# A helical minibinder against a 2'-5' RNA ligase family protein

A lone tryptophan, set in a strand, marks one end of the site studied here on a 2'-5' RNA ligase family protein from Nonomuraea. Beyond it lie loops rich in tyrosine, proline and glycine. The binder was a 63-residue protein of three helices and a C-terminal tail.

Target sequence: MSQTALVVLVPEADAVAGEVRARYDRPGIPAHVTIMYPFLPGIPAADLAALFTPFAAFDATFPTFARRPGLLYLAPASPSPFEALTAAVTRRWPTAIPYGGRYPDPVPHLTIAQDQPDDTFTRIEESLGPRLPIESSVTEITRVTFAAGTWHPDGTFPLNH

Starting binder: SSEFREWLEVFGVAVFGGDEELIRELDEELREYLRENPDPSLKEFVRFAWKFVDRKGVKFDPI

Here is the predicted structure of the unmutated complex.
């Protein structure tokens, strides 16, 4: 069975940080906020569509960098709409737990770079900071599946617009 | 237990990349754990599984 995830794609962040992400982040997915990883493989598309259509589409703003050990990311100004989507997934499928339950307080985030020295993170922040905030309309959830050494889109599920 | 099997399927693919030997080892240790802890919650399963992963030194590379 292939690995599966549910993400919000943020193409506006690729316009700003795509080259940096390609160099310093290894997931092989365009800029995104993860809603659920790992997710259950083989869930019918109709079930995902039914889950997400009651949720309102929303505008997201990514105004600032944040760090955790080994991680540089953009934090959304309002995490609650992303958190609500994640919670809905777990409520429907209780075994879909963010990061398998590894972390006690997962937060919505858009990864820029991983496993770099702090001075590399500082250089990235200085280079990209003038191009913040990044703004995006969140209108759908994308399922991605891992195959042939990379991640592939495998369906989109509209929010209520 | 069906809840545990479903979680283990999701977890095993993401963490072990389908390494059947590691999954079998986890399953064997879980059987022993269940003999001593006959009605664990999903959170207790999760904690047990991550202790196993840490002991084996398996990398988890989240997206």
């Amino acid at each position: 069975m292939s690995q599966t995830a549910l993400v919000v794609l943020v193409p506006e962040a690729d316009a700003v940080a795509g080259e940096v992400r390609a160099r310093y982040d290894r997931p092989g997915i365009p800029a995104h906020v993860t809603i659920m990883y790992p997710f259950l493989p083989g869930i019918p598309a109709a079930d995902l569509a039914a889950l997400f259509t009651p949720f309102a589409a929303f505008d997201a703003t990514f105004p600032t960098f944040a760090r955790r050990p080994g991680l540089l990311y953009l934090a959304p100004a309002s995490p609650s709409p992303f958190e609500a989507l994640t919670a809905a997934v777990t409520r429907r499928w209780p075994t879909a737990i963010p990061y398998g339950g590894r972390y006690p307080d997962p937060v919505p985030h858009l990864t820029i770079a991983q496993d770099q020295p702090d001075d590399t993170f500082t250089r990235i922040e200085e280079s990209l900071g003038p191009r913040l905030p990044i703004e995006s309309s969140v209108t759908e959830i994308t399922r991605v599946t891992f195959a042939a050494g990379t991640w592939h889109p495998d369906g989109t599920f509209p929010l209520n617009h | 237990s069906s809840e545990f099997r479903e979680w283990l399927e999701v977890f095993g693919v993401a963490v072990f990349g389908g390494d059947e030997e590691l999954i079998r080892e986890l399953d064997e240790e879980l059987r022993e754990y269940l003999r001593e802890n006959p009605d664990p919650s999903l959170k207790e399963f999760v904690r047990f599984a991550w202790k196993f992963v840490d002991r084996k030194g398996v990398k988890f590379d989240p997206i």

All structures and outcomes here were computed, so binding is a model's prediction and was never measured.

At the start, the binder's first helix lay against the target's N-terminus, Pro38, Leu40, Thr95 and Ile97. Its third helix met the target's Ile97, Gly100 and Arg102, and its tail ran past Tyr99 and Tyr37 to Trp151. Each round mutated the running best and was judged against it.

## Round 1: W7Y and V53A

With W7Y in the first helix and V53A in the third, predicted binding was stronger. The binder's Trp7 had rested on the target's Thr95 and Ile97. Tyr7 kept Ile97, reached Gly100 and hydrogen-bonded to its backbone, which lacks a side chain to shield it. Binder position 53 had no lasting contact either way. Elsewhere, the binder's Pro62 gained a backbone hydrogen bond to the target's Arg26, while packing of Glu6 on target Thr95 and Trp50 on target Gly100 lapsed. Tyrosine is the likelier contributor, though it was not tested alone. Both mutations were carried forward.

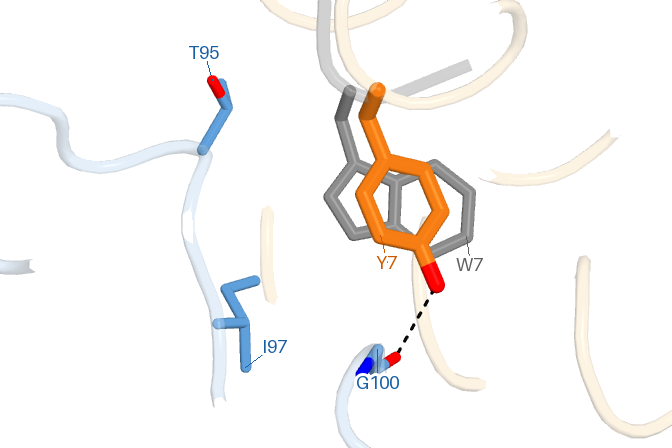
W7Y beside the target's Thr95, Ile97 and Gly100, with the old side chain gray, the new one orange and target residues blue. These views use one predicted model apiece and draw its polar contacts as dashes; the text counts only contacts that most of the models share.

## Round 2: G12N and E25Q

The modelled interaction got stronger with G12N in the first helix and E25Q in the second. Neither position touched the target consistently, before or after. The binder's Glu6 regained its packing on the target's Thr95, and Pro62 lost its hydrogen bond to the target's Arg26. These shifts hardly explain the gain, though replacing a flexible glycine may have steadied the helix. This variant became the running best.

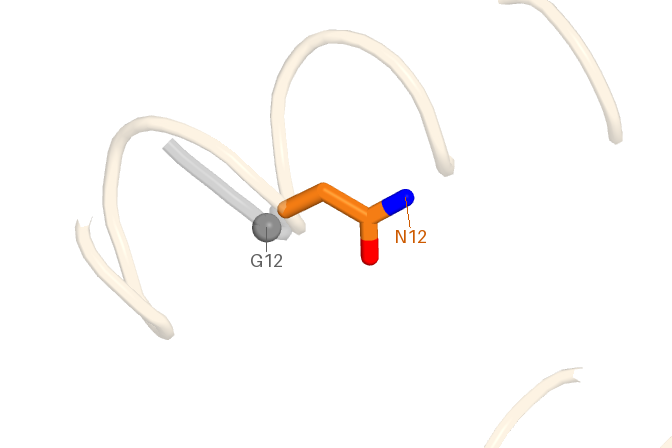
G12N, with no target residue near enough to be drawn.

## Round 3: V10D and W50M

V10D and W50M together were predicted to diminish binding sharply, and the model found no reliable placement. The binder's Val10, in the first helix, had covered the target's Pro38 and Leu40, a nonpolar patch where a carboxylate would be costly to bury. Trp50, in the third, had lain against the target's Gly100 and Arg102 and hydrogen-bonded to the Gly100 backbone. Methionine has neither the ring nor its donor. Either change could have been responsible.

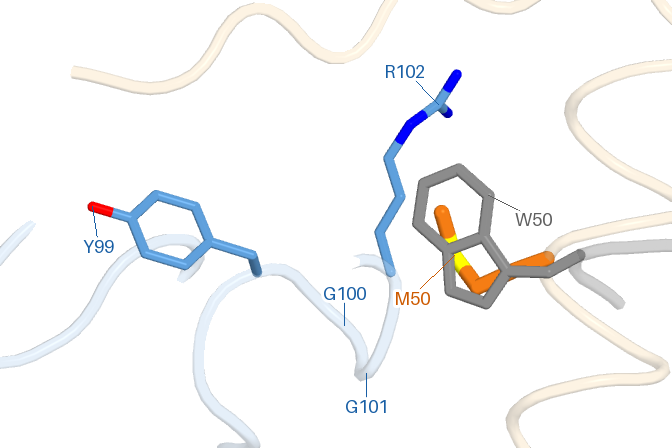
W50M near the target's Tyr99, Gly100, Gly101 and Arg102.

## Round 4: S41T, K51D and D61H

The trio S41T, K51D and D61H was predicted to be harmless, with no real gain. Binder positions 41, in a loop, and 51, in the third helix, stayed clear of the target. In the tail, Asp61 had formed a salt bridge with the target's Arg26, and histidine replaced it with a hydrogen bond and packing. The binder's Ile63 also picked up the target's Ile29. The charge pair seemed dispensable, and the running best stood.

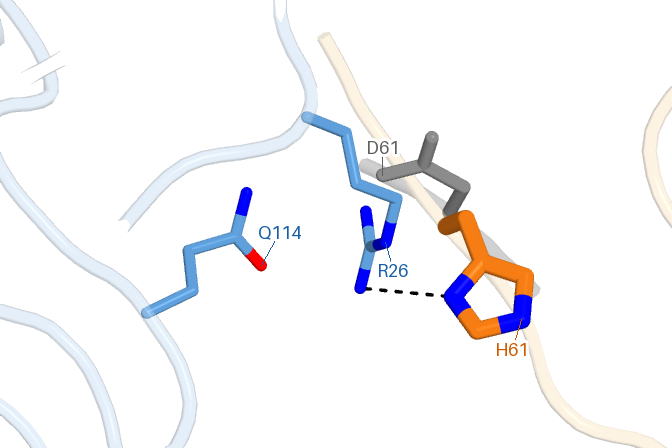
D61H beside the target's Arg26 and Gln114.

## Round 5: W50D and I63F

Predicted binding was much weaker with W50D and I63F. The binder's Asp50 made a salt bridge with the target's Arg102 but lost tryptophan's hold on Gly100. At the binder's C-terminus, Ile63 had nestled against the target's Arg26, Tyr37 and Trp151, its backbone hydrogen-bonded to His32 and Thr34. Phe63 touched more of this pocket, including Ala5 and Ile29, but lost the His32 bond. The tail's contacts also rearranged, with Phe60 leaving the target's Tyr37 and Pro62 leaving its Tyr99. The new contacts apparently could not repay those lost.

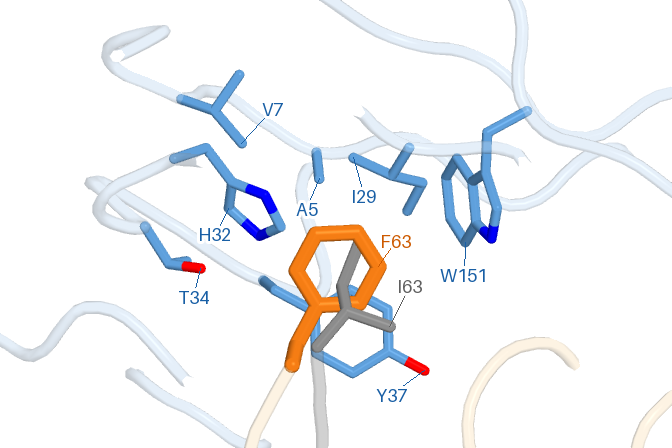
I63F among target residues including Ile29, His32, Thr34, Tyr37 and Trp151.

## Round 6: E6D, V13I and D54N

E6D, V13I and D54N were expected to hurt badly, leaving no dependable model of the complex. Each looks conservative, but each altered a contact. The binder's Glu6 had packed on the target's Leu40 and Thr95 and hydrogen-bonded to the latter, which a shorter aspartate might not reach. Val13 had fitted against the target's Met1 and Gln3, where isoleucine adds bulk. In the third helix, asparagine removed the charge that paired Asp54 with the target's Arg102. Their effects could not be separated.

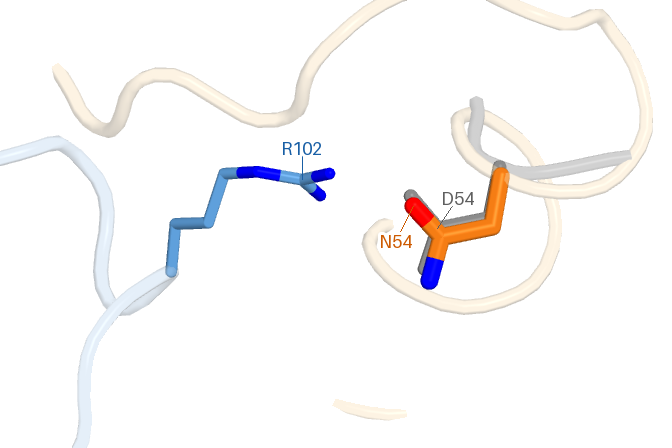
D54N near the target's Arg102, with the variant laid onto the earlier design's pose.

## Round 7: E6I and F60A

Under E6I and F60A, the modelled interaction got far weaker. The binder's Ile6 only grazed the target's Leu40 and Thr95, with no hydrogen bond. In the tail, Phe60 had sat against the target's Tyr37, Tyr99 and Arg102, whereas alanine merely brushed Tyr103. The binder shifted, its Val10 leaving the target's Leu40 and its Ile63 losing the bond to target His32. Weakening two separate footholds probably loosened the whole fit.

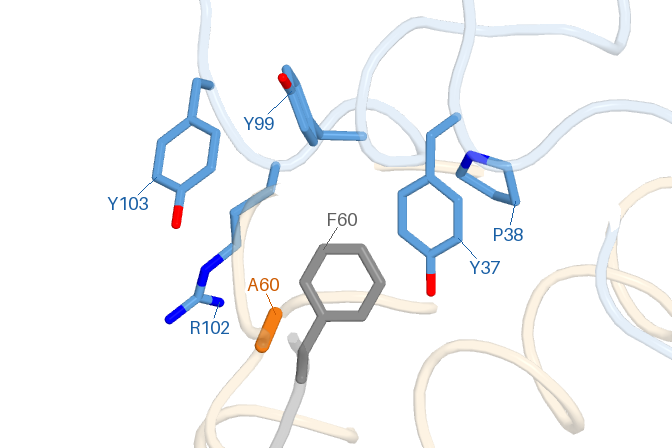
F60A among the target's Tyr37, Pro38, Tyr99, Arg102 and Tyr103.

## Round 8: D54Y and F60M

Combining D54Y with F60M was predicted to be very harmful, and no convincing complex emerged. Both binder residues had engaged the target's Arg102, Asp54 by charge and Phe60 by packing. Tyrosine cannot make the salt bridge, and flexible methionine offers no flat face to the arginine or the neighbouring tyrosines. The pair may therefore have undermined one region from both sides.

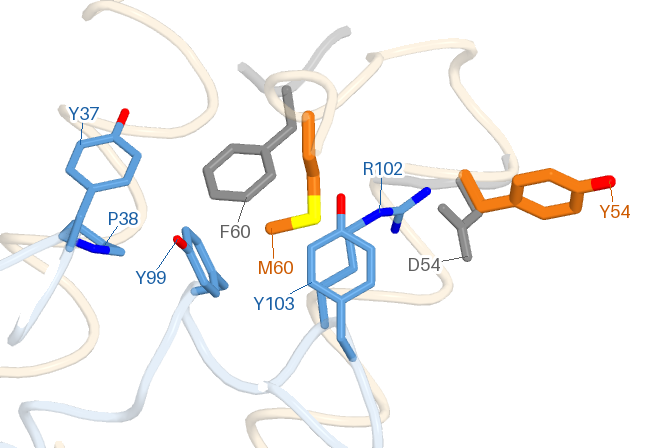
F60M and D54Y near target residues including Tyr37, Tyr99 and Arg102, with the variant laid onto the earlier design's pose.

## Round 9: L42V and I63W

L42V with I63W made predicted binding much weaker, and the binder's position became uncertain. Its Leu42, in the third helix, had packed on the target's Ile97. Valine is shorter and less comfortable in a helix. Tryptophan, meanwhile, may have been too large to enter the pocket by the target's Tyr37 and Trp151 while preserving the backbone hydrogen bonds. Neither explanation was tested separately.

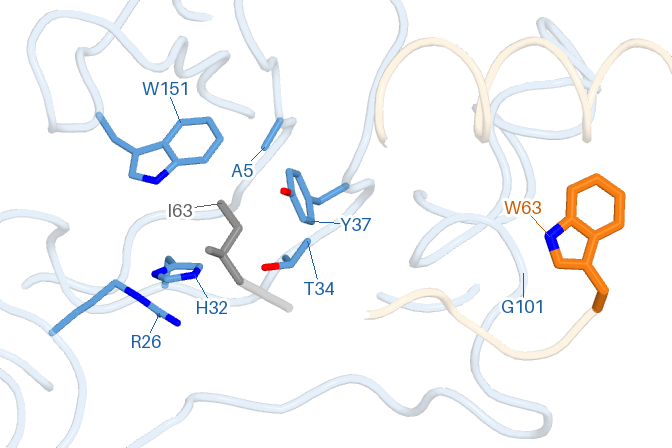
I63W near target residues including His32, Thr34, Tyr37 and Trp151, with the variant laid onto the earlier design's pose.

## Round 10: L42K and D54F

The pair L42K and D54F was expected to hurt greatly, and the model could not place the binder with confidence. Lysine brought a charge to the binder position that had met the target's nonpolar Ile97. Phenylalanine removed the charge that had met the target's Arg102. Both swaps plausibly mismatched the surface opposite them.

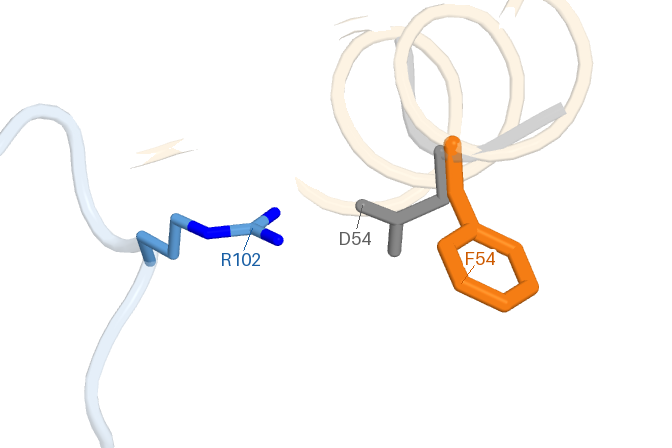
D54F near the target's Arg102, with the variant laid onto the earlier design's pose.

## Round 11: F60L and I63Y

The modelled interaction got weaker with F60L and I63Y. The binder's Leu60 still packed on the target's Tyr37 and Tyr99 but no longer on Arg102. Tyr63 kept the target's Tyr37, Trp151 and the Thr34 hydrogen bond, while losing Arg26 and the His32 bond. The binder's Pro62 also slipped off the target's Tyr99. Leucine seems to have supplied part of what the phenyl ring did, which may explain why the loss was moderate.

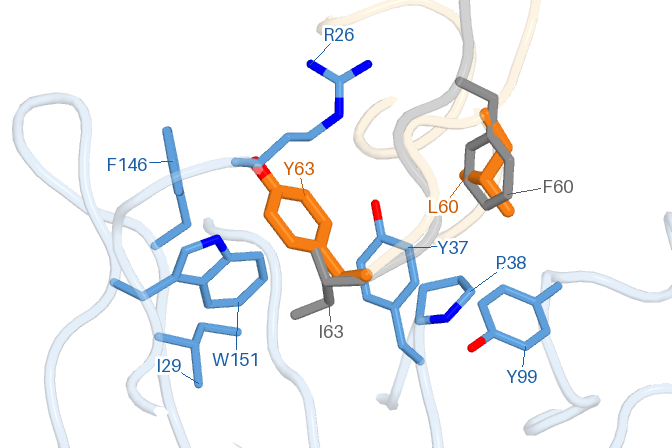
I63Y and F60L among target residues including Arg26, Tyr37, Tyr99 and Trp151.

## Round 12: E3R and I63K

Predicted binding was essentially unchanged by E3R and I63K. In the binder's first helix, Arg3 packed on the target's Thr95 as glutamate had. Lys63 retained the target's Tyr37 and Trp151, presumably through its methylene chain, along with the backbone bond to Thr34. It lost Arg26 and the His32 bond, just as Tyr63 had. Those losses thus appeared affordable, which points toward F60L or tyrosine's bulk in the previous round. The running best was retained.

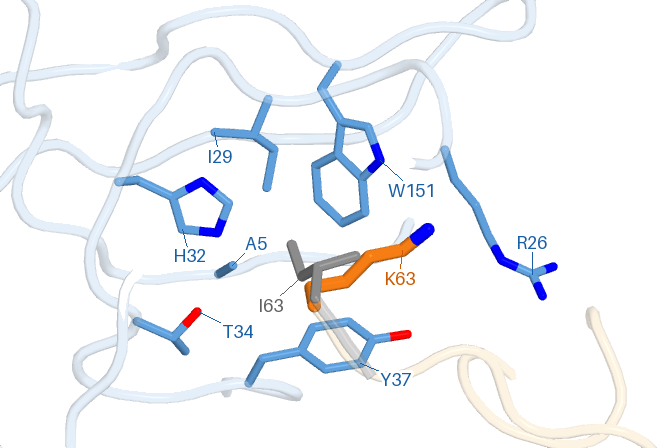
I63K among target residues including Arg26, His32, Thr34, Tyr37 and Trp151.

## Round 13: F60V and I63V

Two valines, F60V and I63V, were predicted to diminish binding severely. The binder's Val60 touched the target's Arg102 and Tyr103 but had left Tyr37 and Tyr99. Val63 still packed on the target's Tyr37 and Trp151, with backbone bonds to Thr34 and now Tyr99 instead of His32. Since Lys63 had been tolerated with similar packing, the missing ring at position 60 is the likelier cause.

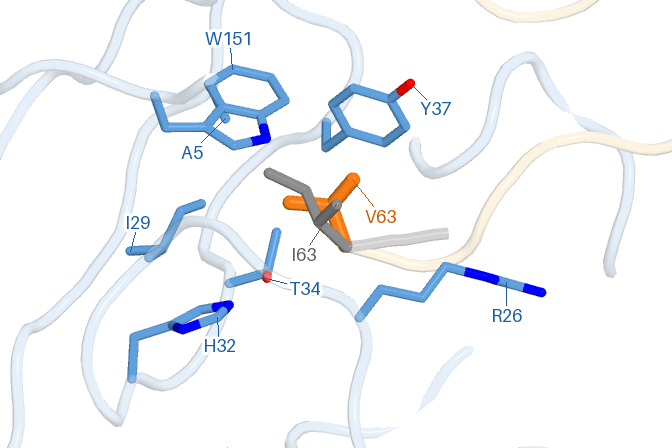
I63V among target residues including His32, Thr34, Tyr37 and Trp151.

## Round 14: S2R and D61R

S2R and D61R were expected neither to help nor to hurt. Binder position 2, in the first helix, remained out of contact. Arg61 replaced the salt bridge with a positive charge close to the target's Arg26, while the binder's Ile63 gained packing on the target's Ile29. Even charge reversal was tolerated, perhaps because these long side chains can turn toward water. Neither mutation was kept.

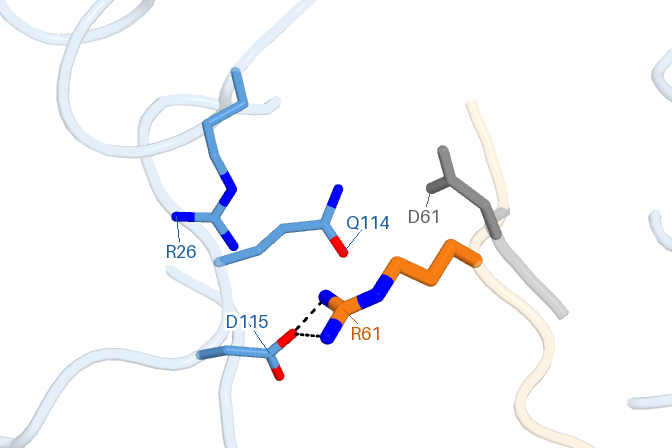
D61R near the target's Arg26, Gln114 and Asp115.

## Round 15: E3D, R5E and R31D

E3D, R5E and R31D were predicted to boost binding. The binder's Asp3 packed on the target's Thr95 as before, and neither position 5, in the first helix, nor 31, in the second, made a lasting contact. Pro62 recovered its backbone bond to the target's Arg26, but that bond had vanished during the gain of round 2, so the contacts explain little. The binder's more negative charge may have contributed. All three mutations joined the running best.

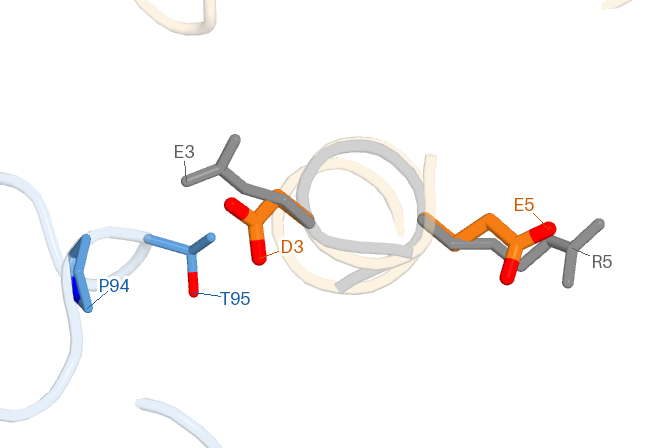
E3D and R5E near the target's Pro94 and Thr95.

## Round 16: D54Y and P62D

With D54Y and P62D, predicted binding was far weaker, and the binder adopted a different pose. Its Tyr54 lay on the target's Thr150 and His152, away from Arg102. Pro62 had packed on the target's Tyr37 and Tyr99. Asp62 instead touched the target's Arg26 and hydrogen-bonded to Pro27, Ile29 and Gln114, but came near the like-charged Asp25. Losing both the salt bridge and proline's rigid ring probably released the original arrangement.

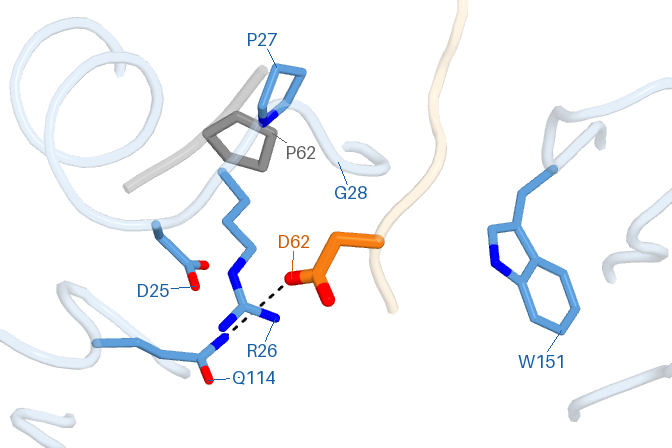
P62D near target residues including Asp25, Arg26, Pro27 and Gln114, with the old binder laid onto the new pose.

## Round 17: E6F and F60Y

E6F and F60Y were predicted to be strongly harmful. The binder's Phe6 scarcely reached the target's Thr95, losing both the hydrogen bond and the packing on Leu40. Tyr60 preserved contact with the target's Tyr37, Tyr99 and Arg102 and added a hydrogen bond to the Tyr99 backbone. The visible damage was at position 6, although a cost from the added hydroxyl cannot be excluded.

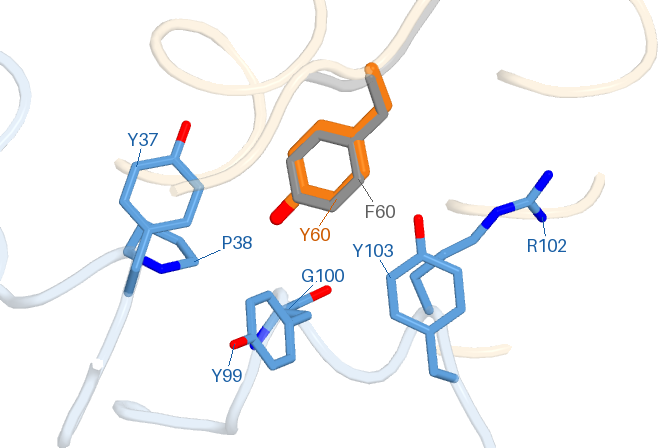
F60Y among target residues including Tyr37, Tyr99 and Arg102.

## The final design

The best design came from round 15 and carried E3D, R5E, W7Y, G12N, E25Q, R31D and V53A. Its predicted binding was far stronger than the starting binder's, and its interface was modelled with confidence.

Final binder: SSDFEEYLEVFNVAVFGGDEELIRQLDEELDEYLRENPDPSLKEFVRFAWKFADRKGVKFDPI

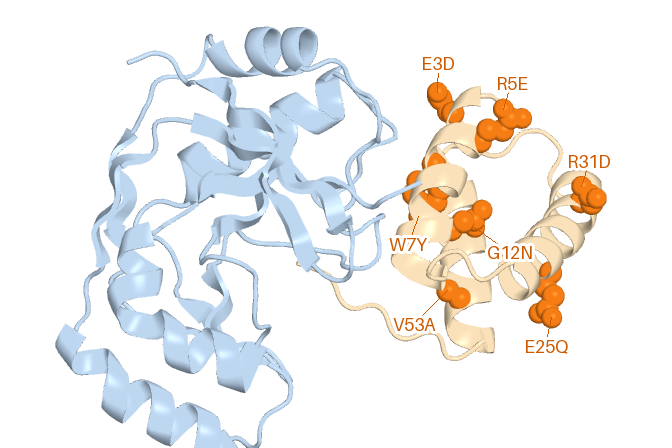
The whole final complex, with the target pale blue, the binder pale orange and side chains that differ from the start as orange spheres.

## What this target wants from a binder

Because mutations always came in groups, these preferences are inferences. In the binder's first helix, the predictions favor glutamate at 6 to reach the target's Leu40 and Thr95, and tyrosine at 7 for the Gly100 backbone. Compact nonpolar side chains at 10 and 13 suit the target's Pro38, Leu40 and N-terminus. In the third helix, they favor leucine at 42 against the target's Ile97, tryptophan at 50 across Gly100 and Arg102, and aspartate at 54 to pair with that arginine.

In the tail, the predictions favor phenylalanine at 60 and proline at 62 against the target's Tyr37 and Tyr99. Position 63 suits isoleucine, or even lysine, lying by the target's Trp151 with its backbone bonded to Thr34. Binder positions 3 and 61 accepted either charge.

The predictions argue against charges at binder positions 10 and 42, aromatic rings at 63, smaller side chains at 50 or 60, and replacing Glu6 or Asp54. New contacts did not rescue variants that gave up these established ones.